# Minibinder mutations against the Pseudomonas bleomycin resistance protein

Target, bleomycin resistance protein from Pseudomonas: MHYNQLVPELNITNLAESLSFYTAILGFEIKYQRTNPDFAFLELNGAQLMLEEIQPDSWLMGELVRPFGRGMNLSIECPDLAAIAANIHASGIALFEELHEAWYATDDGEFGQRQLLVADPDGYLLRLTEEIGKRPLA

Starting binder: HSEEDRTEEELERDLEIRKRLFAVAKEYVAGGTDPEELREEFEEIYDESDNPAIRRNARNMLRMV

Structure prediction before any mutation:
Amino acid sequence: MHYNQLVPELNITNLAESLSFYTAILGFEIKYQRTNPDFAFLELNGAQLMLEEIQPDSWLMGELVRPFGRGMNLSIECPDLAAIAANIHASGIALFEELHEAWYATDDGEFGQRQLLVADPDGYLLRLTEEIGKRPLA
Amino acid sequence: HSEEDRTEEELERDLEIRKRLFAVAKEYVAGGTDPEELREEFEEIYDESDNPAIRRNARNMLRMV
Repeated sequence: MHYNQLVPELNITNLAESLSFYTAILGFEIKYQRTNPDFAFLELNGAQLMLEEIQPDSWLMGELVRPFGRGMNLSIECPDLAAIAANIHASGIALFEELHEAWYATDDGEFGQRQLLVADPDGYLLRLTEEIGKRPLA
Repeated sequence: HSEEDRTEEELERDLEIRKRLFAVAKEYVAGGTDPEELREEFEEIYDESDNPAIRRNARNMLRMV
């Protein structure tokens, strides 16, 4: 099994709830899962995440208060963002930011992506993106 | 442009199929349902949908069940 150089681990309150969100709505695949504590290792398009249910001996820097992960977000490149947006709509989950197109300056042009922002069940903010391409400086 | 090219009737059908897919997926992650029953439901969803994204989702769930 291949592990990325950086793999975020999210401390979560309910693995079943989080797995429903990450797999059924976002399309992550469970690579493996264990119990005591409940844990899952997920992958989508090469991005990897670990989810672990909070236990008394969890590695926490302090008490967690929702929304979790305040001050950060995870940017994840997705292969079919329009389909993910349709899944989110069908599930009734509100988006933090609707699907939109964004262009960013580079040294010799612009880099474009579609993006949307959605919070997971514990409030961890995700920035889901799909590359549109590049274009010359205007 | 699979999603952008669909008619209103197709989008309505897609929505209902997606809701069914998510209900079955919730059943899977909750546990306690016979894996053969779950596989059968995902296979039916795959066969009913002509939307490539929905078919891909159903296949992904089948691999995990």

All structures and binding effects described here were computed, and none was measured.

## Candidate 1: Leu15→Phe

Leu15, in the binder's first helix, rested against the target's Ala90. Carrying Leu15→Phe, the binder was predicted to bind far more readily and became the current lead.

The ring kept Ala90 and also reached the target's His89, probably covering this helical surface more fully than leucine could. Binder Lys19 and Met61 also settled against the target's Ala90 and Ala24, respectively.

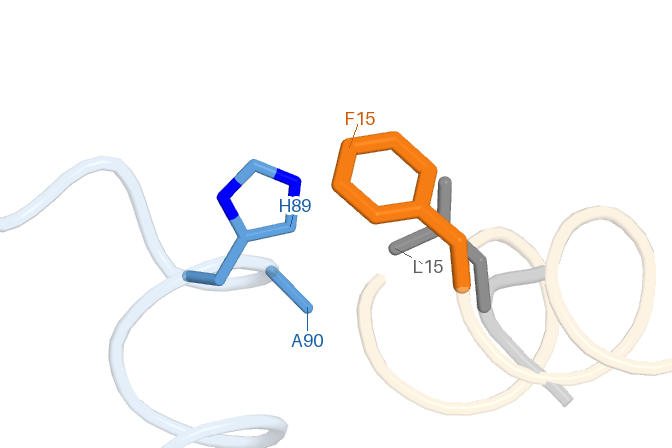
Leu15→Phe beside target His89 and Ala90, with the old side chain gray, the new one orange and target residues blue. Here and below, any dashes link polar atoms that lie close in one sampled model; the discussion ignores those that don't recur across predictions.

## Candidate 2: Met64→Leu

Met64, in the binder's third helix, lay against the target's Thr23 and Ile30. The Met64→Leu mutation severely compromised predicted affinity and was dropped.

Leucine touched the target's Leu19 and Ile30. Binder Asn57 gained a backbone hydrogen bond to target Thr23, but binder Arg56 lost its salt bridge to target Asp80. A shorter, branched side chain may have fitted less well than flexible methionine.

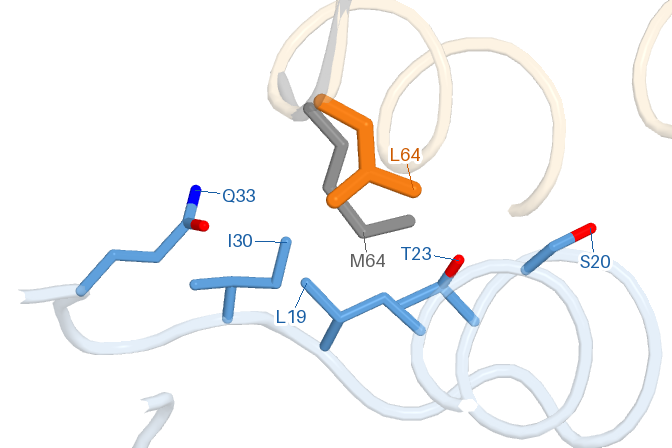
Met64→Leu near target Leu19, Ser20, Thr23, Ile30 and Gln33, with the old binder laid onto the new pose.

## Candidate 3: Lys26→Met

Lys26, in the binder's first helix, only grazed the target's Ser20. The binder with Lys26→Met underperformed the current lead in predicted binding, so lysine stayed.

Methionine grazed the same serine, while binder Phe22 lost touch with the target's Asn87 and Ala90. The contacts at position 26 itself did not explain the decline.

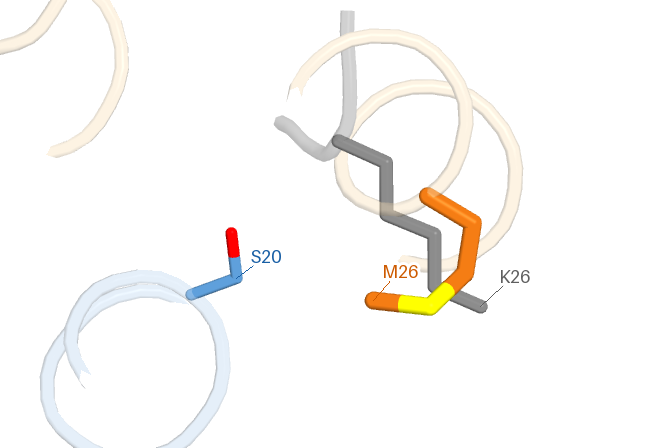
Lys26→Met beside target Ser20.

## Candidate 4: His1→Ser

His1, at the tip of the binder's N-terminal loop, had no lasting contact with the target. With His1→Ser, the predicted binding verdict was an improvement, and this became the current lead.

Serine only brushed the target's Asp80 and Ala82, but binder Ser2 now hydrogen-bonded to Asp80 and binder Glu3 reached target Ala86. The smaller residue may have let the loop settle closer, offsetting the loss of the salt bridge between binder Glu4 and target Arg114.

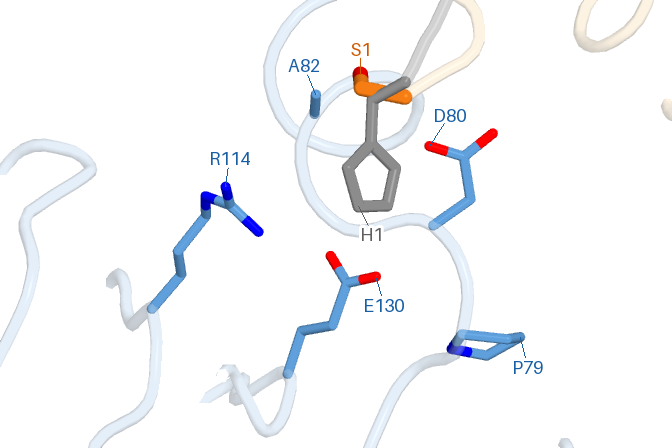
His1→Ser near target Pro79, Asp80, Ala82, Arg114 and Glu130.

## Candidate 5: Asn57→Ser

Asn57, in the binder's third helix, hydrogen-bonded to the backbone of the target's Ala24. Asn57→Ser greatly strengthened the predicted interaction and was carried into the current lead.

Serine kept that bond and also nestled against Ala24, suggesting that a smaller polar residue let the helices sit closer. Farther off, binder Ser1 and the Ser2 backbone bonded to target Asp80, and the Glu4 salt bridge returned, although binder Glu3, Arg18 and Val29 gave up some packing.

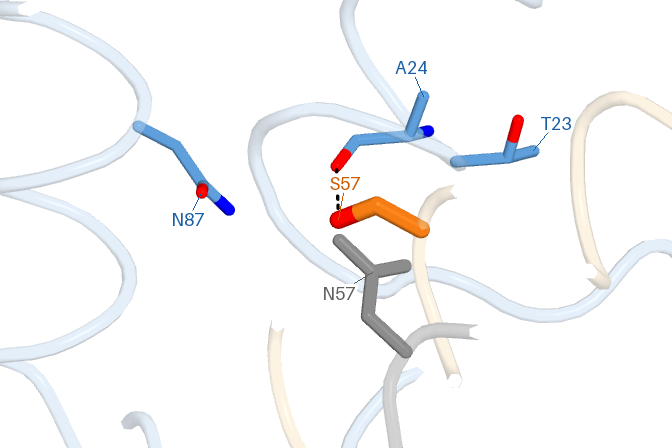
Asn57→Ser among target Thr23, Ala24 and Asn87.

## Candidate 6: Glu3→Arg

Glu3, in the binder's N-terminal loop, leaned on the target's Ala82 and Ala83. The Glu3→Arg variant gave a loss of predicted affinity and was set aside.

Arginine found no stable contact, and binder Ser1 and Ser2 lost their hydrogen bonds to target Asp80. Glutamate had probably helped hold the whole loop in place.

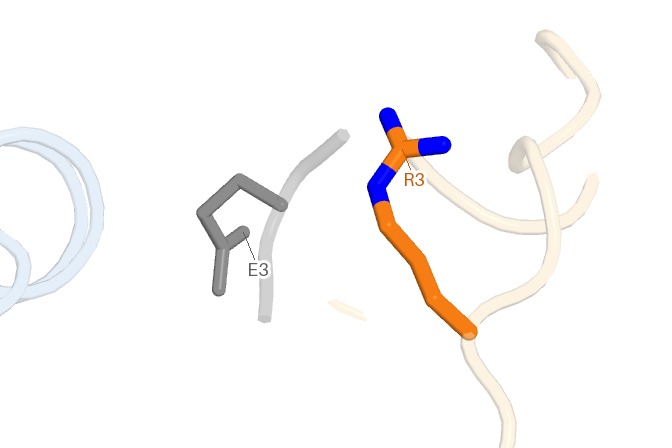
Glu3→Arg, with the old binder laid onto the new pose and no target residue close enough to draw.

## Candidate 7: Met64→Lys

In the current lead, binder Met64 packed against the target's Leu19 and Ile30. Given Met64→Lys, the binder was predicted to bind far less readily, and methionine was retained.

Lysine reached the same residues, while binder Tyr28 left target Ala16. A charged group was probably costly beside these hydrophobic side chains. Together with the leucine result, this suggested a need for a chain both unbranched and uncharged.

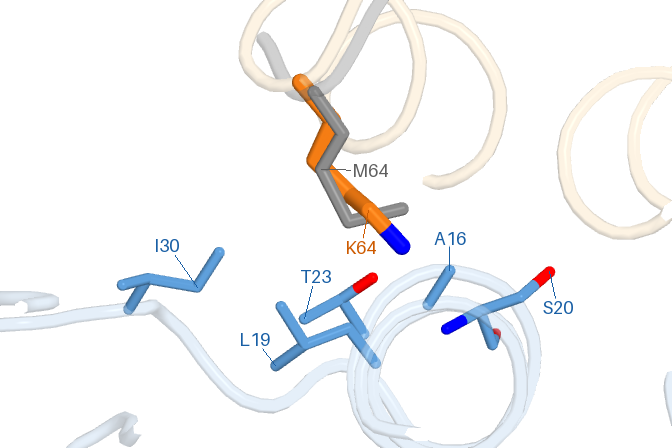
Met64→Lys near target Ala16, Leu19, Ser20, Thr23 and Ile30.

## Candidate 8: Ser57→Trp

Binder Ser57 sat against the target's Ala24 and hydrogen-bonded to its backbone. The Ser57→Trp mutation sharply reduced predicted affinity and was not kept.

Tryptophan preserved both interactions and added the target's Leu26, Gly27, Ala83 and Ile84, but the binder shifted its pose. Binder Glu4 lost its salt bridge, and binder Lys26 lost a hydrogen bond to the backbone of target Ser91. The bulky ring apparently made room for itself at the expense of the wider interface.

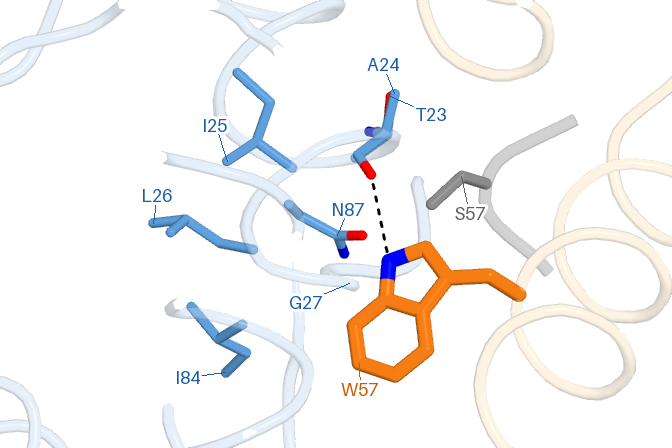
Ser57→Trp among target Thr23, Ala24, Ile25, Leu26, Gly27, Ile84 and Asn87.

## Candidate 9: Ser57→Leu

Here the same binder serine, bonded to and resting on target Ala24, was exchanged for an aliphatic residue. The binder with Ser57→Leu fell far short of the current lead in predicted binding and was discarded.

Leucine lost the hydrogen bond and only skimmed the target's Thr23, Ala24, Gly27 and Asn87. The binder's Glu4 salt bridge and Lys26 hydrogen bond disappeared again, although its Arg56 paired with target Asp80. Every residue tried here that was larger than serine had fared worse, pointing to limited space.

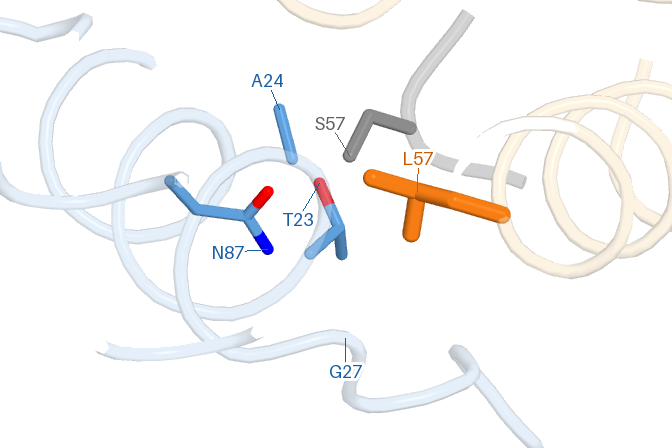
Ser57→Leu among target Thr23, Ala24, Gly27 and Asn87.

## Candidate 10: Lys19→Arg

Lys19, in the binder's first helix, lay against the target's Ala90. For Lys19→Arg, the predicted binding verdict was essentially steady, and the current lead stood.

Arginine made the same contact, and binder Ser57 gained a hydrogen bond to target Asn87 without evident benefit. Either long, basic side chain seemed able to cover the alanine.

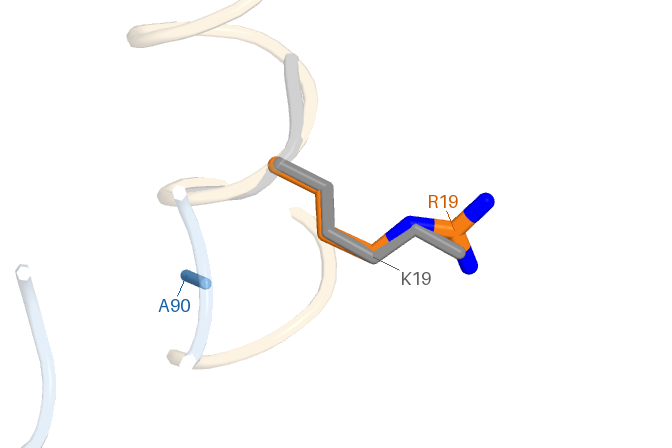
Lys19→Arg beside target Ala90.

## Candidate 11: Asn60→Gln

Asn60, in the binder's third helix, packed against the target's Thr23 and hydrogen-bonded to its backbone. Asn60→Gln left the predicted interaction about where it was and was not adopted.

Glutamine kept the packing without the hydrogen bond, and the binder's Glu4 salt bridge also lapsed. Neither interaction appeared essential.

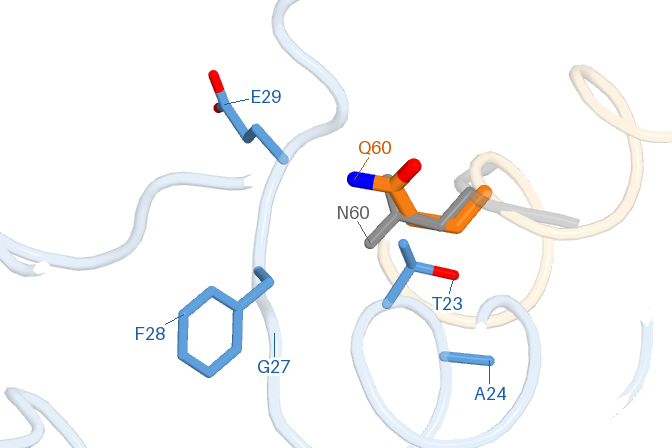
Asn60→Gln near target Thr23, Ala24, Gly27, Phe28 and Glu29.

## Candidate 12: Asn60→Ser

Binder Asn60, with its packing and hydrogen bond at target Thr23, was next shortened. The Asn60→Ser variant came out near parity in predicted affinity, so asparagine remained.

Serine likewise touched Thr23 without bonding to it. Binder Met64 slipped off target Ile30, while binder Arg18 gained packing against target Asn87. Position 60 seemed to tolerate neutral polar residues of different lengths.

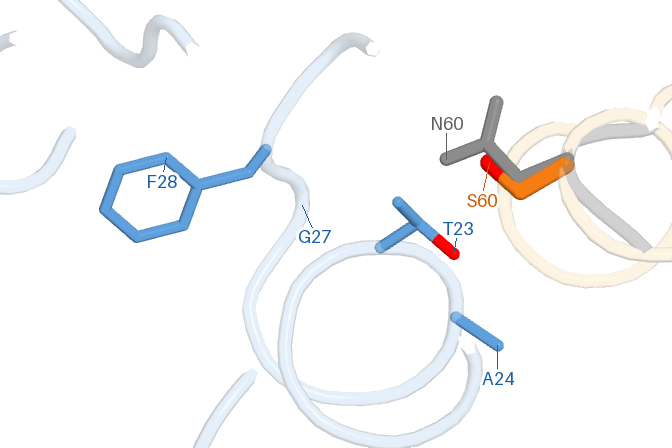
Asn60→Ser near target Thr23, Ala24, Gly27 and Phe28.

## Candidate 13: Phe15→Tyr

Binder Phe15 covered the target's His89 and Ala90. Bearing Phe15→Tyr, the binder was expected to bind much as before, and phenylalanine was kept.

Tyrosine covered the same residues, and nothing changed elsewhere. The aromatic ring was probably what mattered, with the hydroxyl adding little.

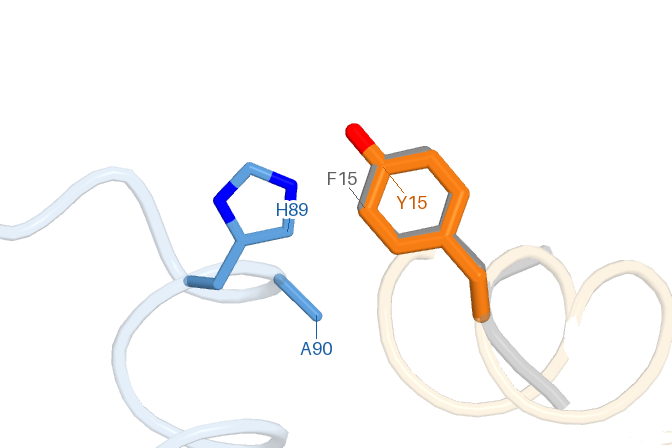
Phe15→Tyr beside target His89 and Ala90.

## Candidate 14: Phe22→Trp

Phe22, in the binder's first helix, sat among the target's Ala24, Ile25, Asn87, Ala90 and Ser91. The Phe22→Trp mutation lowered predicted affinity and was left behind.

Tryptophan kept Ile25 and Ser91 but traded the rest for the target's Ser20, Phe21 and Ile93. The binder's Glu4 salt bridge and Lys26 hydrogen bond were also lost. The larger ring probably could not occupy phenylalanine's seat between the target helices.

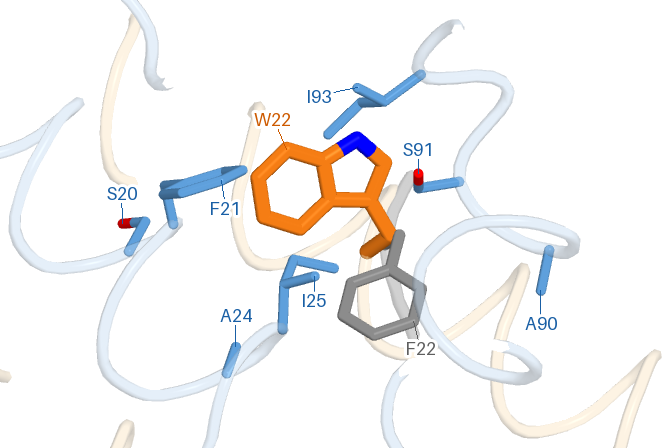
Phe22→Trp among target Ser20, Phe21, Ala24, Ile25, Ala90, Ser91 and Ile93.

## Candidate 15: Glu3→Lys

Binder Glu3 still rested on the target's Ala82 and Ala83. The binder with Glu3→Lys trailed the current lead by a wide margin in predicted binding and was dropped.

Like arginine, lysine made no lasting contact, and binder Ser1 and Ser2 let go of target Asp80. The contacts did not show why lysine cost more than arginine.

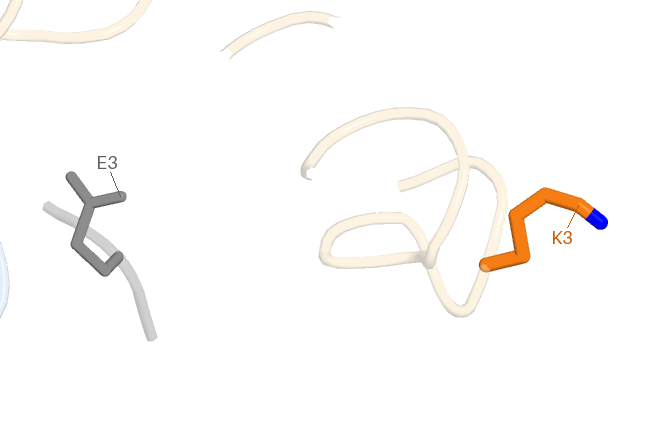
Glu3→Lys, with the old binder laid onto the new pose and no target residue close enough to draw.

## Candidate 16: Glu3→Trp

This candidate placed an uncharged ring where binder Glu3 met target Ala82 and Ala83. For Glu3→Trp, the predicted binding verdict was much worse, and glutamate stayed.

Tryptophan also failed to engage the target, while binder Ser1 lost its bond to target Asp80 and binder Glu4 its salt bridge. Positive charge alone therefore could not explain the results at position 3. More likely, each replacement unseated the loop.

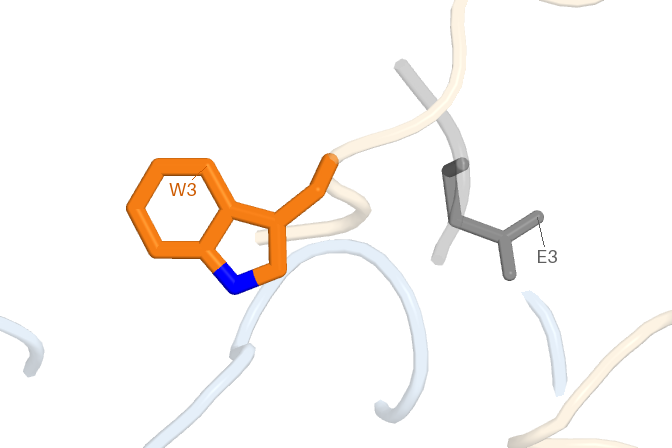
Glu3→Trp, with the old binder laid onto the new pose and no target residue close enough to draw.

## The final design

The best design was candidate 5, combining His1→Ser, Leu15→Phe and Asn57→Ser. It was predicted to bind far better than the starting binder, with a confidently modelled interface.

Final binder: SSEEDRTEEELERDFEIRKRLFAVAKEYVAGGTDPEELREEFEEIYDESDNPAIRRSARNMLRMV

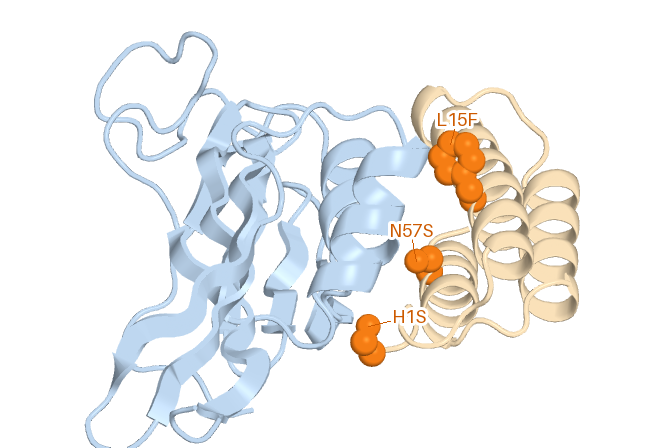
The final complex, with the target pale blue, the binder pale orange and side chains that differ from the start as orange spheres.

## What this target wants from a binder

The predictions favored aromatic cover for the target's alanine-rich helices: Phe or Tyr at binder position 15, over target His89 and Ala90, and Phe rather than Trp at 22. Nearby, binder Arg18 hydrogen-bonded to target Asn87 but was never varied. Lys was preferred to Met at binder position 26, where it reached the target's Ser91 backbone in the final design.

In the binder's third helix, they favored small, polar Ser at 57, against target Ala24, and flexible, nonpolar Met at 64, against target Leu19 and Ile30. In the N-terminal loop, they favored Ser1 and Ser2 bonded to target Asp80, with Glu3 resting on target Ala82 and Ala83. Binder positions 19 and 60 tolerated conservative changes.

The predictions argued against bulk at binder position 57, branching or positive charge at 64, and basic or large aromatic residues at 3. Extra local contacts did not pay when the rest of the binder was displaced to make them.